Side-chain changes in a minibinder against a DUF2787 domain-containing protein

The target was a bacterial DUF2787 domain-containing protein with the sequence: MTIPFHRDGVSLLVTEPLLVLLNQEAVKYNFDLEQLTRLTFSFRNPDYQPQSGGVHPVEIQLIHGLDGWLFDYVTDFSYQGLGQDTELCKELDFHFLDNEHYLQGWGPLPMADAQELFNMWQNSFLAYAQLGFFTVTVSGD

The starting design was an 83-residue minibinder with the sequence: SREKERRIARVIRKIGKVLKKIIIVHGLIADDKMVLRRLEEAGTNKKQQKGLKKMIKELQAKSVALFEKRDELLELLAEVVNQ

Structure prediction before any mutation:
């Protein structure tokens, strides 16, 4: 099973290794892709803690378009806050279909800045995934 | 002049973009160093340790290049102001 990506329909350029990673995780589930509207990938390291830090959780959602699957969003989370008030919040949030991209503390990002930030983020994320830091779950609906 | 003001604004915007990238790169380095330290203390996962060291080295090289770009833009700003 291979996800038929529609690459011309995204606002940010994604790399082939990212597409390969998502396919590798999705193939572990016996999805009927033609019956699904969305695929949601949850990347987590169980050792990530507010006090000790670690590898940030990531969520990636794909949506089934007319000409193939499109990226909906890529979100990276981090713990934020002080002491007992820490909570897991969005830190980087890329929304491909409406071209809305955010970095916490900086607000909305212009397209050129978003692409450069996404490229740096992709390289780090893919390295963590290749090194086996994530427990990955995939859900379809 | 309006042209001079526009040139100054463009250079300032480029400096701001480089500073944003520096902050992000240094955050990534700090995260990687924290994970590496925990693995070193546990004495485990040597492949992951080697991978993190390579990531840190690559990010540190990117940091050097970004600081060099910042310095170039600061020099350009001084030139445009003195036109």
């Amino acid at each position: 099973m291979t996800i038929p990506f529609h690459r011309d329909g995204v606002s940010l350029l994604v790399t082939e290794p990212l597409l390969v990673l998502l396919n590798q995780e999705a193939v572990k589930y016996n999805f009927d892709l033609e019956q699904l509207t969305r695929l949601t990938f949850s990347f987590r390291n169980p050792d990530y803690q507010p006090q000790s830090g670690g590898v940030h959780p990531v969520e990636i959602q794909l949506i089934h378009g007319l000409d193939g699957w499109l990226f909906d969003y890529v979100t990276d989370f981090s713990y934020q806050g002080l002491g007992q008030d820490t909570e897991l919040c969005k830190e980087l949030d890329f929304h491909f279909l409406d071209n809305e991209h955010y970095l916490q503390g900086w607000g909305p990002l212009p397209m050129a800045d978003a692409q450069e930030l996404f490229n740096m983020w992709q390289n780090s994320f893919l390295a963590y995934a290749q090194l086996g830091f994530f427990t990955v779950t995939v859900s379809g609906d | 002049s309006r042209e001079k003001e526009r040139r100054i604004a463009r250079v300032i915007r480029k400096i701001g973009k480089v500073l944003k990238k520096i902050i992000i790169v240094h955050g990534l380095i700090a995260d990687d160093k924290m994970v590496l330290r925990r693995l070193e203390e546990a004495g485990t996962n040597k492949k992951q340790q080697k991978g993190l060291k390579k990531m840190i080295k690559e990010l540190q090289a990117k940091s050097v290049a970004l600081f060099e770009k910042r310095d170039e833009l600061l020099e350009l700003l001084a030139e445009v102001v003195n036109q």

All structures and binding outcomes described here were computational predictions, and none was measured in the laboratory.

1. The first step modelled K20Y+M34G, which appeared to leave binding about level with the template (the best design so far, here the starting one). In the binder's first helix, Lys20 had rested against target Trp106, and tyrosine reached Leu103 as well. Glycine gave up the contact of Met34 with target Ser52, and binder Arg38 lost its hydrogen bond to that serine. Gains and losses may have cancelled, and neither change was kept.

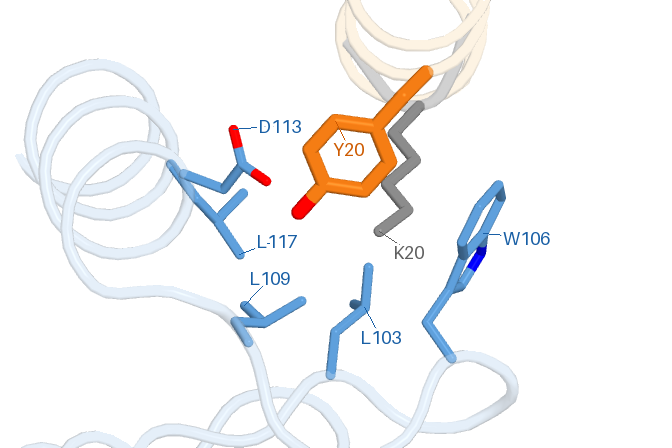
K20Y is shown with target Leu103, Trp106 and Leu109, the old side chain in gray, the new one in orange and target residues in blue. Dashes in these pictures mark polar contacts in a single prediction; the description keeps to bonds found in a majority of the models.

2. The K20R+K47R variant, modelled in complex with the target, was seemingly a far stronger binder. Where Lys20 had met only target Trp106, Arg20 lay against Leu103, Trp106 and Leu109, a strand surface that may suit its long chain and flat guanidinium group. In the second helix, Lys47 had only grazed target Leu131, whereas Arg47 packed against it and hydrogen-bonded to the Gln130 backbone. Binder Asp31 also gained a hydrogen bond to target His56. Neither change could be credited alone, and both entered the template.

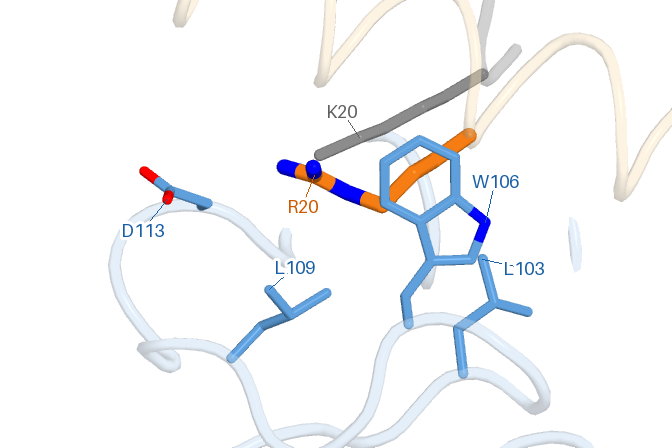
K20R is shown beside target Leu103, Trp106, Leu109 and Asp113.

3. The L28K variant was predicted to engage the target about as strongly as the template did. Both side chains at this first-helix position touched target Ser124, suggesting that the hydrocarbon stem of lysine could stand in for leucine. Binder Val25 and Lys62 lost contact with target Met120, while Arg20 gained a salt bridge to target Asp113. Leu28 was retained.

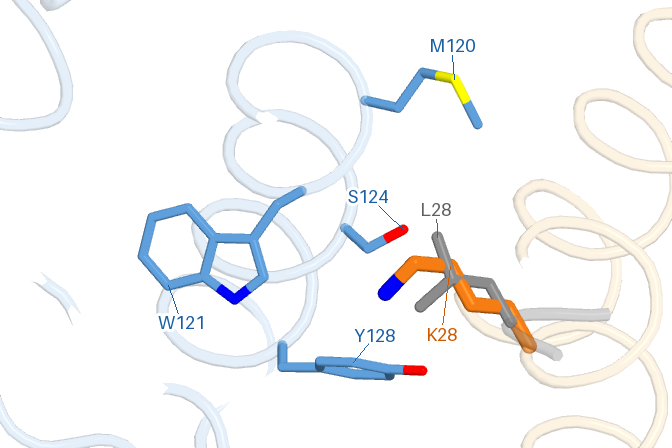
L28K is shown with target Met120, Trp121, Ser124 and Tyr128.

4. By the model's reckoning, the D32L variant was a far weaker binder than the template. Asp32, in the first helix, had both touched target Tyr128 and hydrogen-bonded to it. Leucine preserved the touch but had no polar atom to offer the tyrosine hydroxyl, which probably contributed to the decline. Binder Leu28 also parted from target Ser124, and the change was discarded.

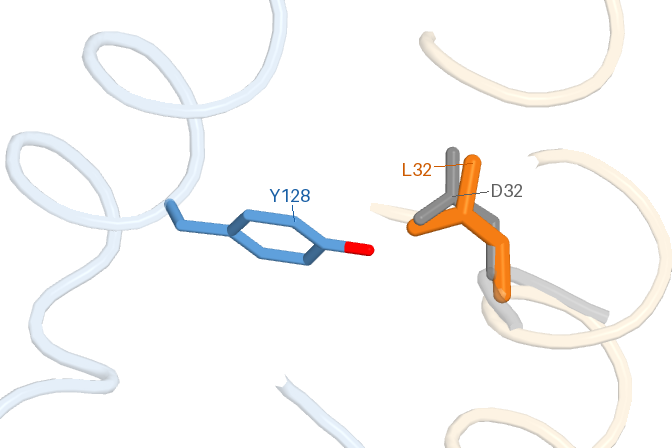
D32L is shown next to target Tyr128.

5. D31L+G51Y gave a far worse predicted binder. Asp31, in the first helix, had leaned on target His56 and hydrogen-bonded to it, while Gly51, in the second, had scarcely reached target Leu131. The variant could not be placed reliably on the target, so its contacts were unknown. A lost polar bond and crowding by the new ring were both plausible causes, and the template stood.

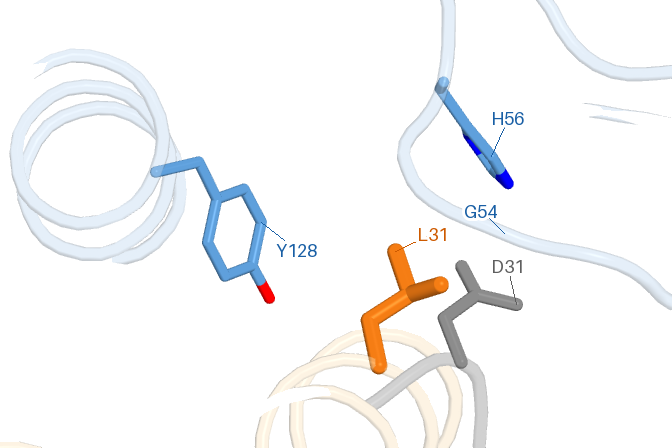
D31L is shown with target Gly54, His56 and Tyr128.

6. What was modelled next was D31Y, and it appeared to impair binding severely. Again no dependable bound arrangement emerged. A bulky aromatic ring may have been unable to fit where the short aspartate had bonded to His56 in the target's loop, although there were no new contacts to confirm this. Asp31 stayed.

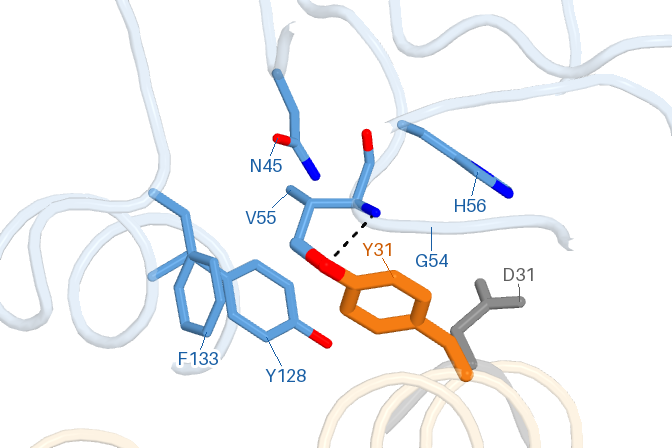
D31Y is shown among target Gly54, Val55, His56, Tyr128 and Phe133.

7. The L19Y variant, modelled with the target, was seemingly a weaker binder. Leu19, in the first helix, had only brushed target Trp106, and the larger tyrosine found no consistent partner. Since binder Arg20 and Arg38 actually gained polar interactions, the contacts did not readily explain the decline. The change was dropped.

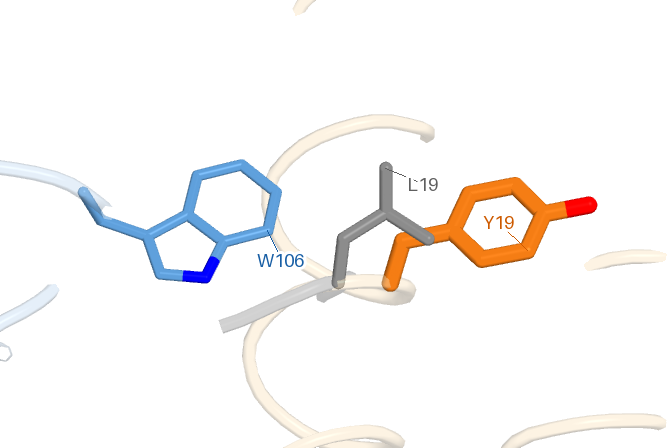
L19Y is shown near target Trp106.

8. The D32T variant was predicted to hold the target about as firmly as the template did. Threonine no longer packed against target Tyr128 but kept the hydrogen bond, the reverse of leucine in step 4, which suggested that the bond mattered more than the packing. Binder Leu52 gained contact with the same tyrosine, and Arg47 lost its hold on target Gln130 and Leu131. The template was unchanged.

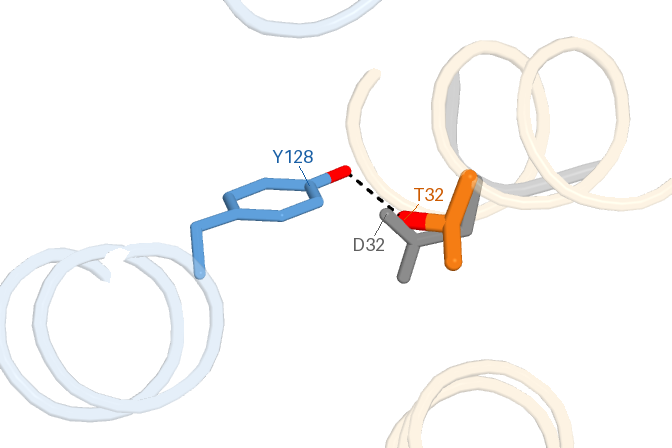
D32T is shown beside target Tyr128.

9. By the model's reckoning, K17Y+Q48Y bound far more weakly than the template. In the first helix, Lys17 had formed a salt bridge with target Asp113, whereas Tyr17 lay against Trp106, Leu109 and Pro110. In the second, Gln48 had hydrogen-bonded to the backbone of target Leu131 and touched Phe133, whereas Tyr48 merely rested on Gln130 and Leu131. The whole binder shifted, perhaps to accommodate the rings. The effects of the two changes could not be separated, and neither was kept.

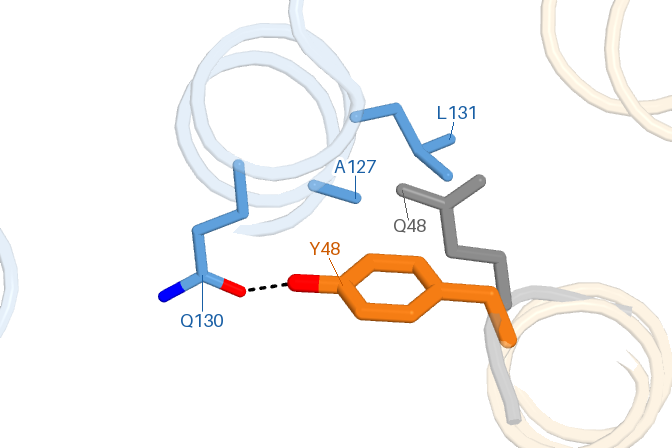
Q48Y is shown with target Ala127, Gln130 and Leu131, the old binder superimposed on the new pose.

10. D31L alone gave a far worse binder in the prediction. Leucine touched target Gly54 but lost the aspartate's hydrogen bond and packing with His56. Further along the helix, binder Arg20 came away from target Leu103 and Leu109. This change was therefore damaging even without the G51Y of step 5, probably because a nonpolar side chain could not bond to the target's loop. It was not adopted.

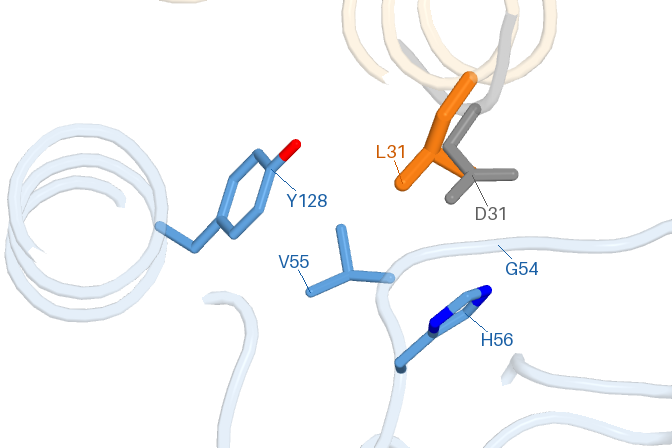
D31L is shown alongside target Gly54, Val55, His56 and Tyr128.

11. The change modelled in this case was R20E, and it appeared to weaken binding greatly. The shorter glutamate kept the contact with target Trp106 but not those with Leu103 and Leu109, and it brought a negative charge close to Asp113. Reduced coverage of the hydrophobic patch and charge repulsion probably both contributed. Arg20 remained in the template.

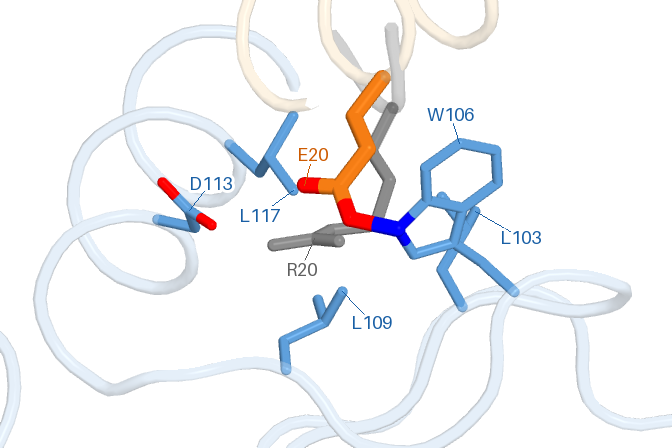
R20E is shown with target Leu103, Trp106, Leu109 and Asp113.

12. The K17A variant, modelled in the complex, was seemingly a stronger binder. Lys17 had packed against target Asp113 and formed a salt bridge with it, while alanine made no lasting contact, so the contacts did not account for the gain. Alanine favors helices and exposed salt bridges often contribute little, but this explanation remained conjecture. K17A joined the template.

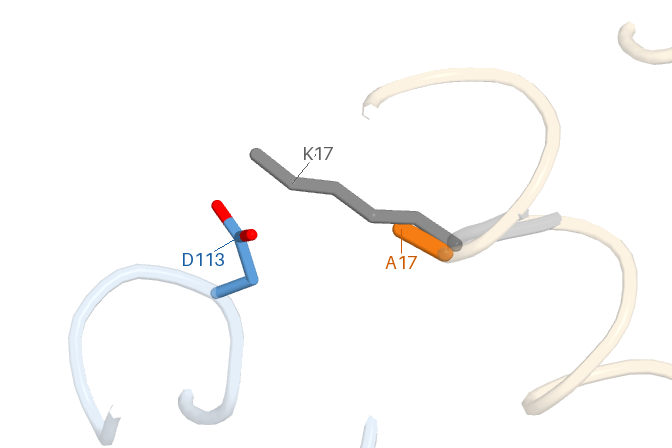
K17A is shown near target Asp113.

13. The K21E variant was predicted to engage the target more strongly than the template did. Lys21, in the first helix, had lain against Glu116 and Met120 of a target helix, forming a salt bridge with the former. Glutamate gave up the bridge but touched both residues and Leu117 too, while binder Ile23 gained contact with target Leu103. The broader packing may have outweighed the cost of bringing two acidic groups together. The change was carried forward.

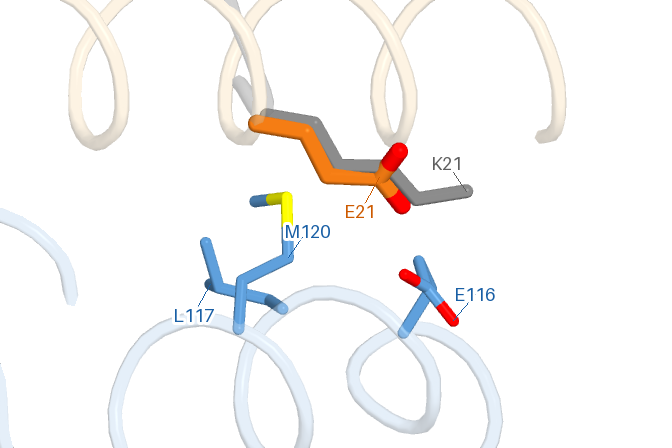
K21E is shown with target Glu116, Leu117 and Met120.

14. By the model's reckoning, the D31E variant was about as good a binder as the template. Glutamate preserved the hydrogen bond to target His56 and added one to the backbone of Gly54, which aspartate had only touched. Binder Arg38, however, lost its bonds to the backbone of target Asp47 and Gly53. The loop seemed to accept a longer acid without net benefit, and Asp31 was retained.

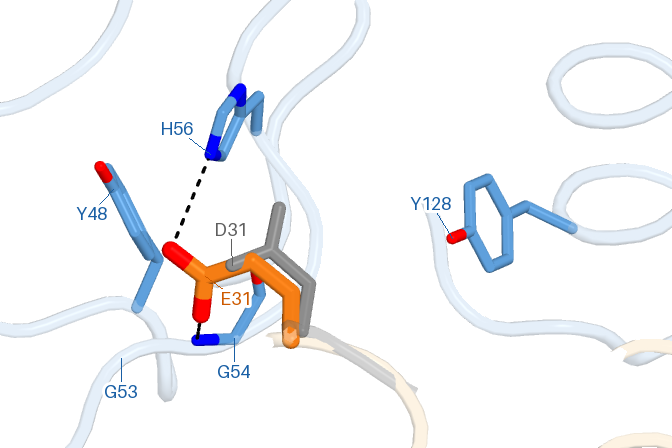
D31E is shown among target Gly53, Gly54, His56 and Tyr128.

15. R20K+R38A gave a far worse computed binder. Lys20 still covered target Leu103, Trp106 and Leu109, although binder Leu19, Ile23 and Ile24 each lost some packing on the target's strands. Arg38, in the first helix, had hydrogen-bonded to target Ser52 and the backbone of Asp47 and Gly53, and alanine replaced none of this. The missing bonds seemed the likelier cause, but neither change was tested alone. Both were discarded.

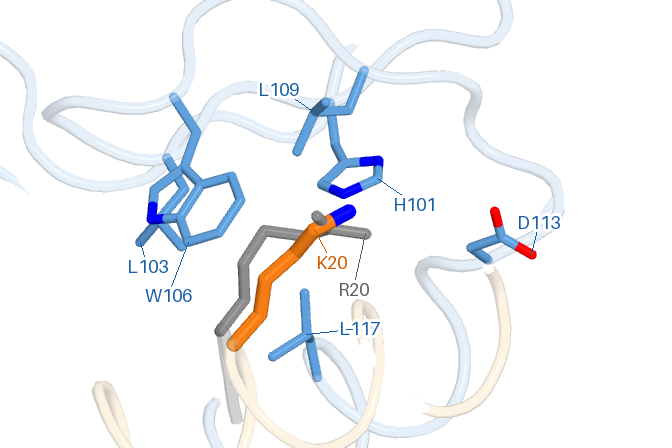
R20K is shown beside target Leu103, Trp106, Leu109 and Asp113.

16. What was modelled here was L59S, and it appeared to leave binding essentially unaffected. Leu59, in the second helix, had made only glancing contact with target Ser124, and serine had no steady partner. The position probably lay too near the edge of the interface for its side chain to matter much. The template stayed as it was.

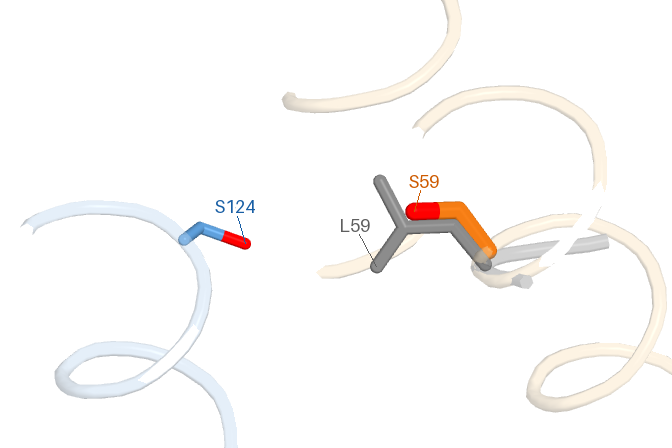
L59S is shown near target Ser124.

17. The D31S variant, modelled with the target, was seemingly little different as a binder. Serine lost the hydrogen bond to target His56 but formed one with the Gly54 backbone, and binder Arg38 lost its bond to target Asp47. Taken with the leucine, tyrosine and glutamate variants, this suggested that position 31 needed a polar, non-bulky side chain bonded to the loop, though not necessarily to His56. The change was not kept.

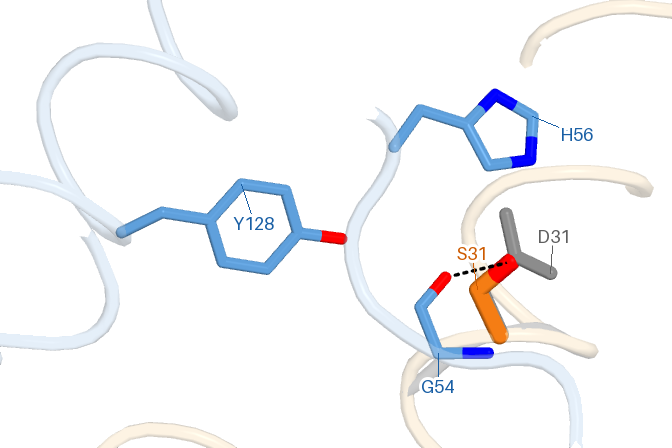
D31S is shown with target Gly54, His56 and Tyr128.

The best design overall carried K17A+K20R+K21E+K47R. It was predicted to bind far better than the starting design, with a confidently modelled interface, and its sequence was: SREKERRIARVIRKIGAVLREIIIVHGLIADDKMVLRRLEEAGTNKRQQKGLKKMIKELQAKSVALFEKRDELLELLAEVVNQ

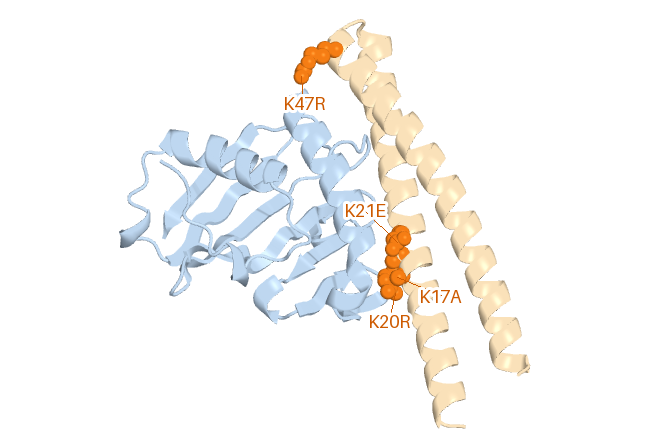
The whole final complex is shown with the target in pale blue, the binder in pale orange and the side chains that differ from the start as orange spheres.

The predictions favored a binder that covered the target's hydrophobic surfaces and hydrogen-bonded to the loops beside them. Binder Arg20, Ile23 and Ile24 covered the strand patch around target Leu103 and Trp106, while binder Glu21, Val25, Leu28, Met55 and Lys62 lined the target helix from Glu116 to Tyr128. Binder Val35, Gln48 and Leu52 met target Phe133. Position 20 was best served by a long, positively charged side chain, although the gain with arginine came jointly with Arg47. Alanine at 17 and glutamate at 21 were each preferred to lysine, so a modelled salt bridge was not in itself a reason to keep a residue.

Among the polar contacts, the predictions favored aspartate, glutamate or serine at binder position 31, bonded to target Gly54 or His56, and aspartate or threonine at 32, bonded to target Tyr128. Binder Arg38 and Gln48, which gripped the backbone of the target's loops, also appeared worth preserving, though only on the evidence of paired changes. The choices to avoid were leucine at 31 or 32, tyrosine at 19 or 31, tyrosines at 17 and 48 together, and a negative charge at 20 beside target Asp113.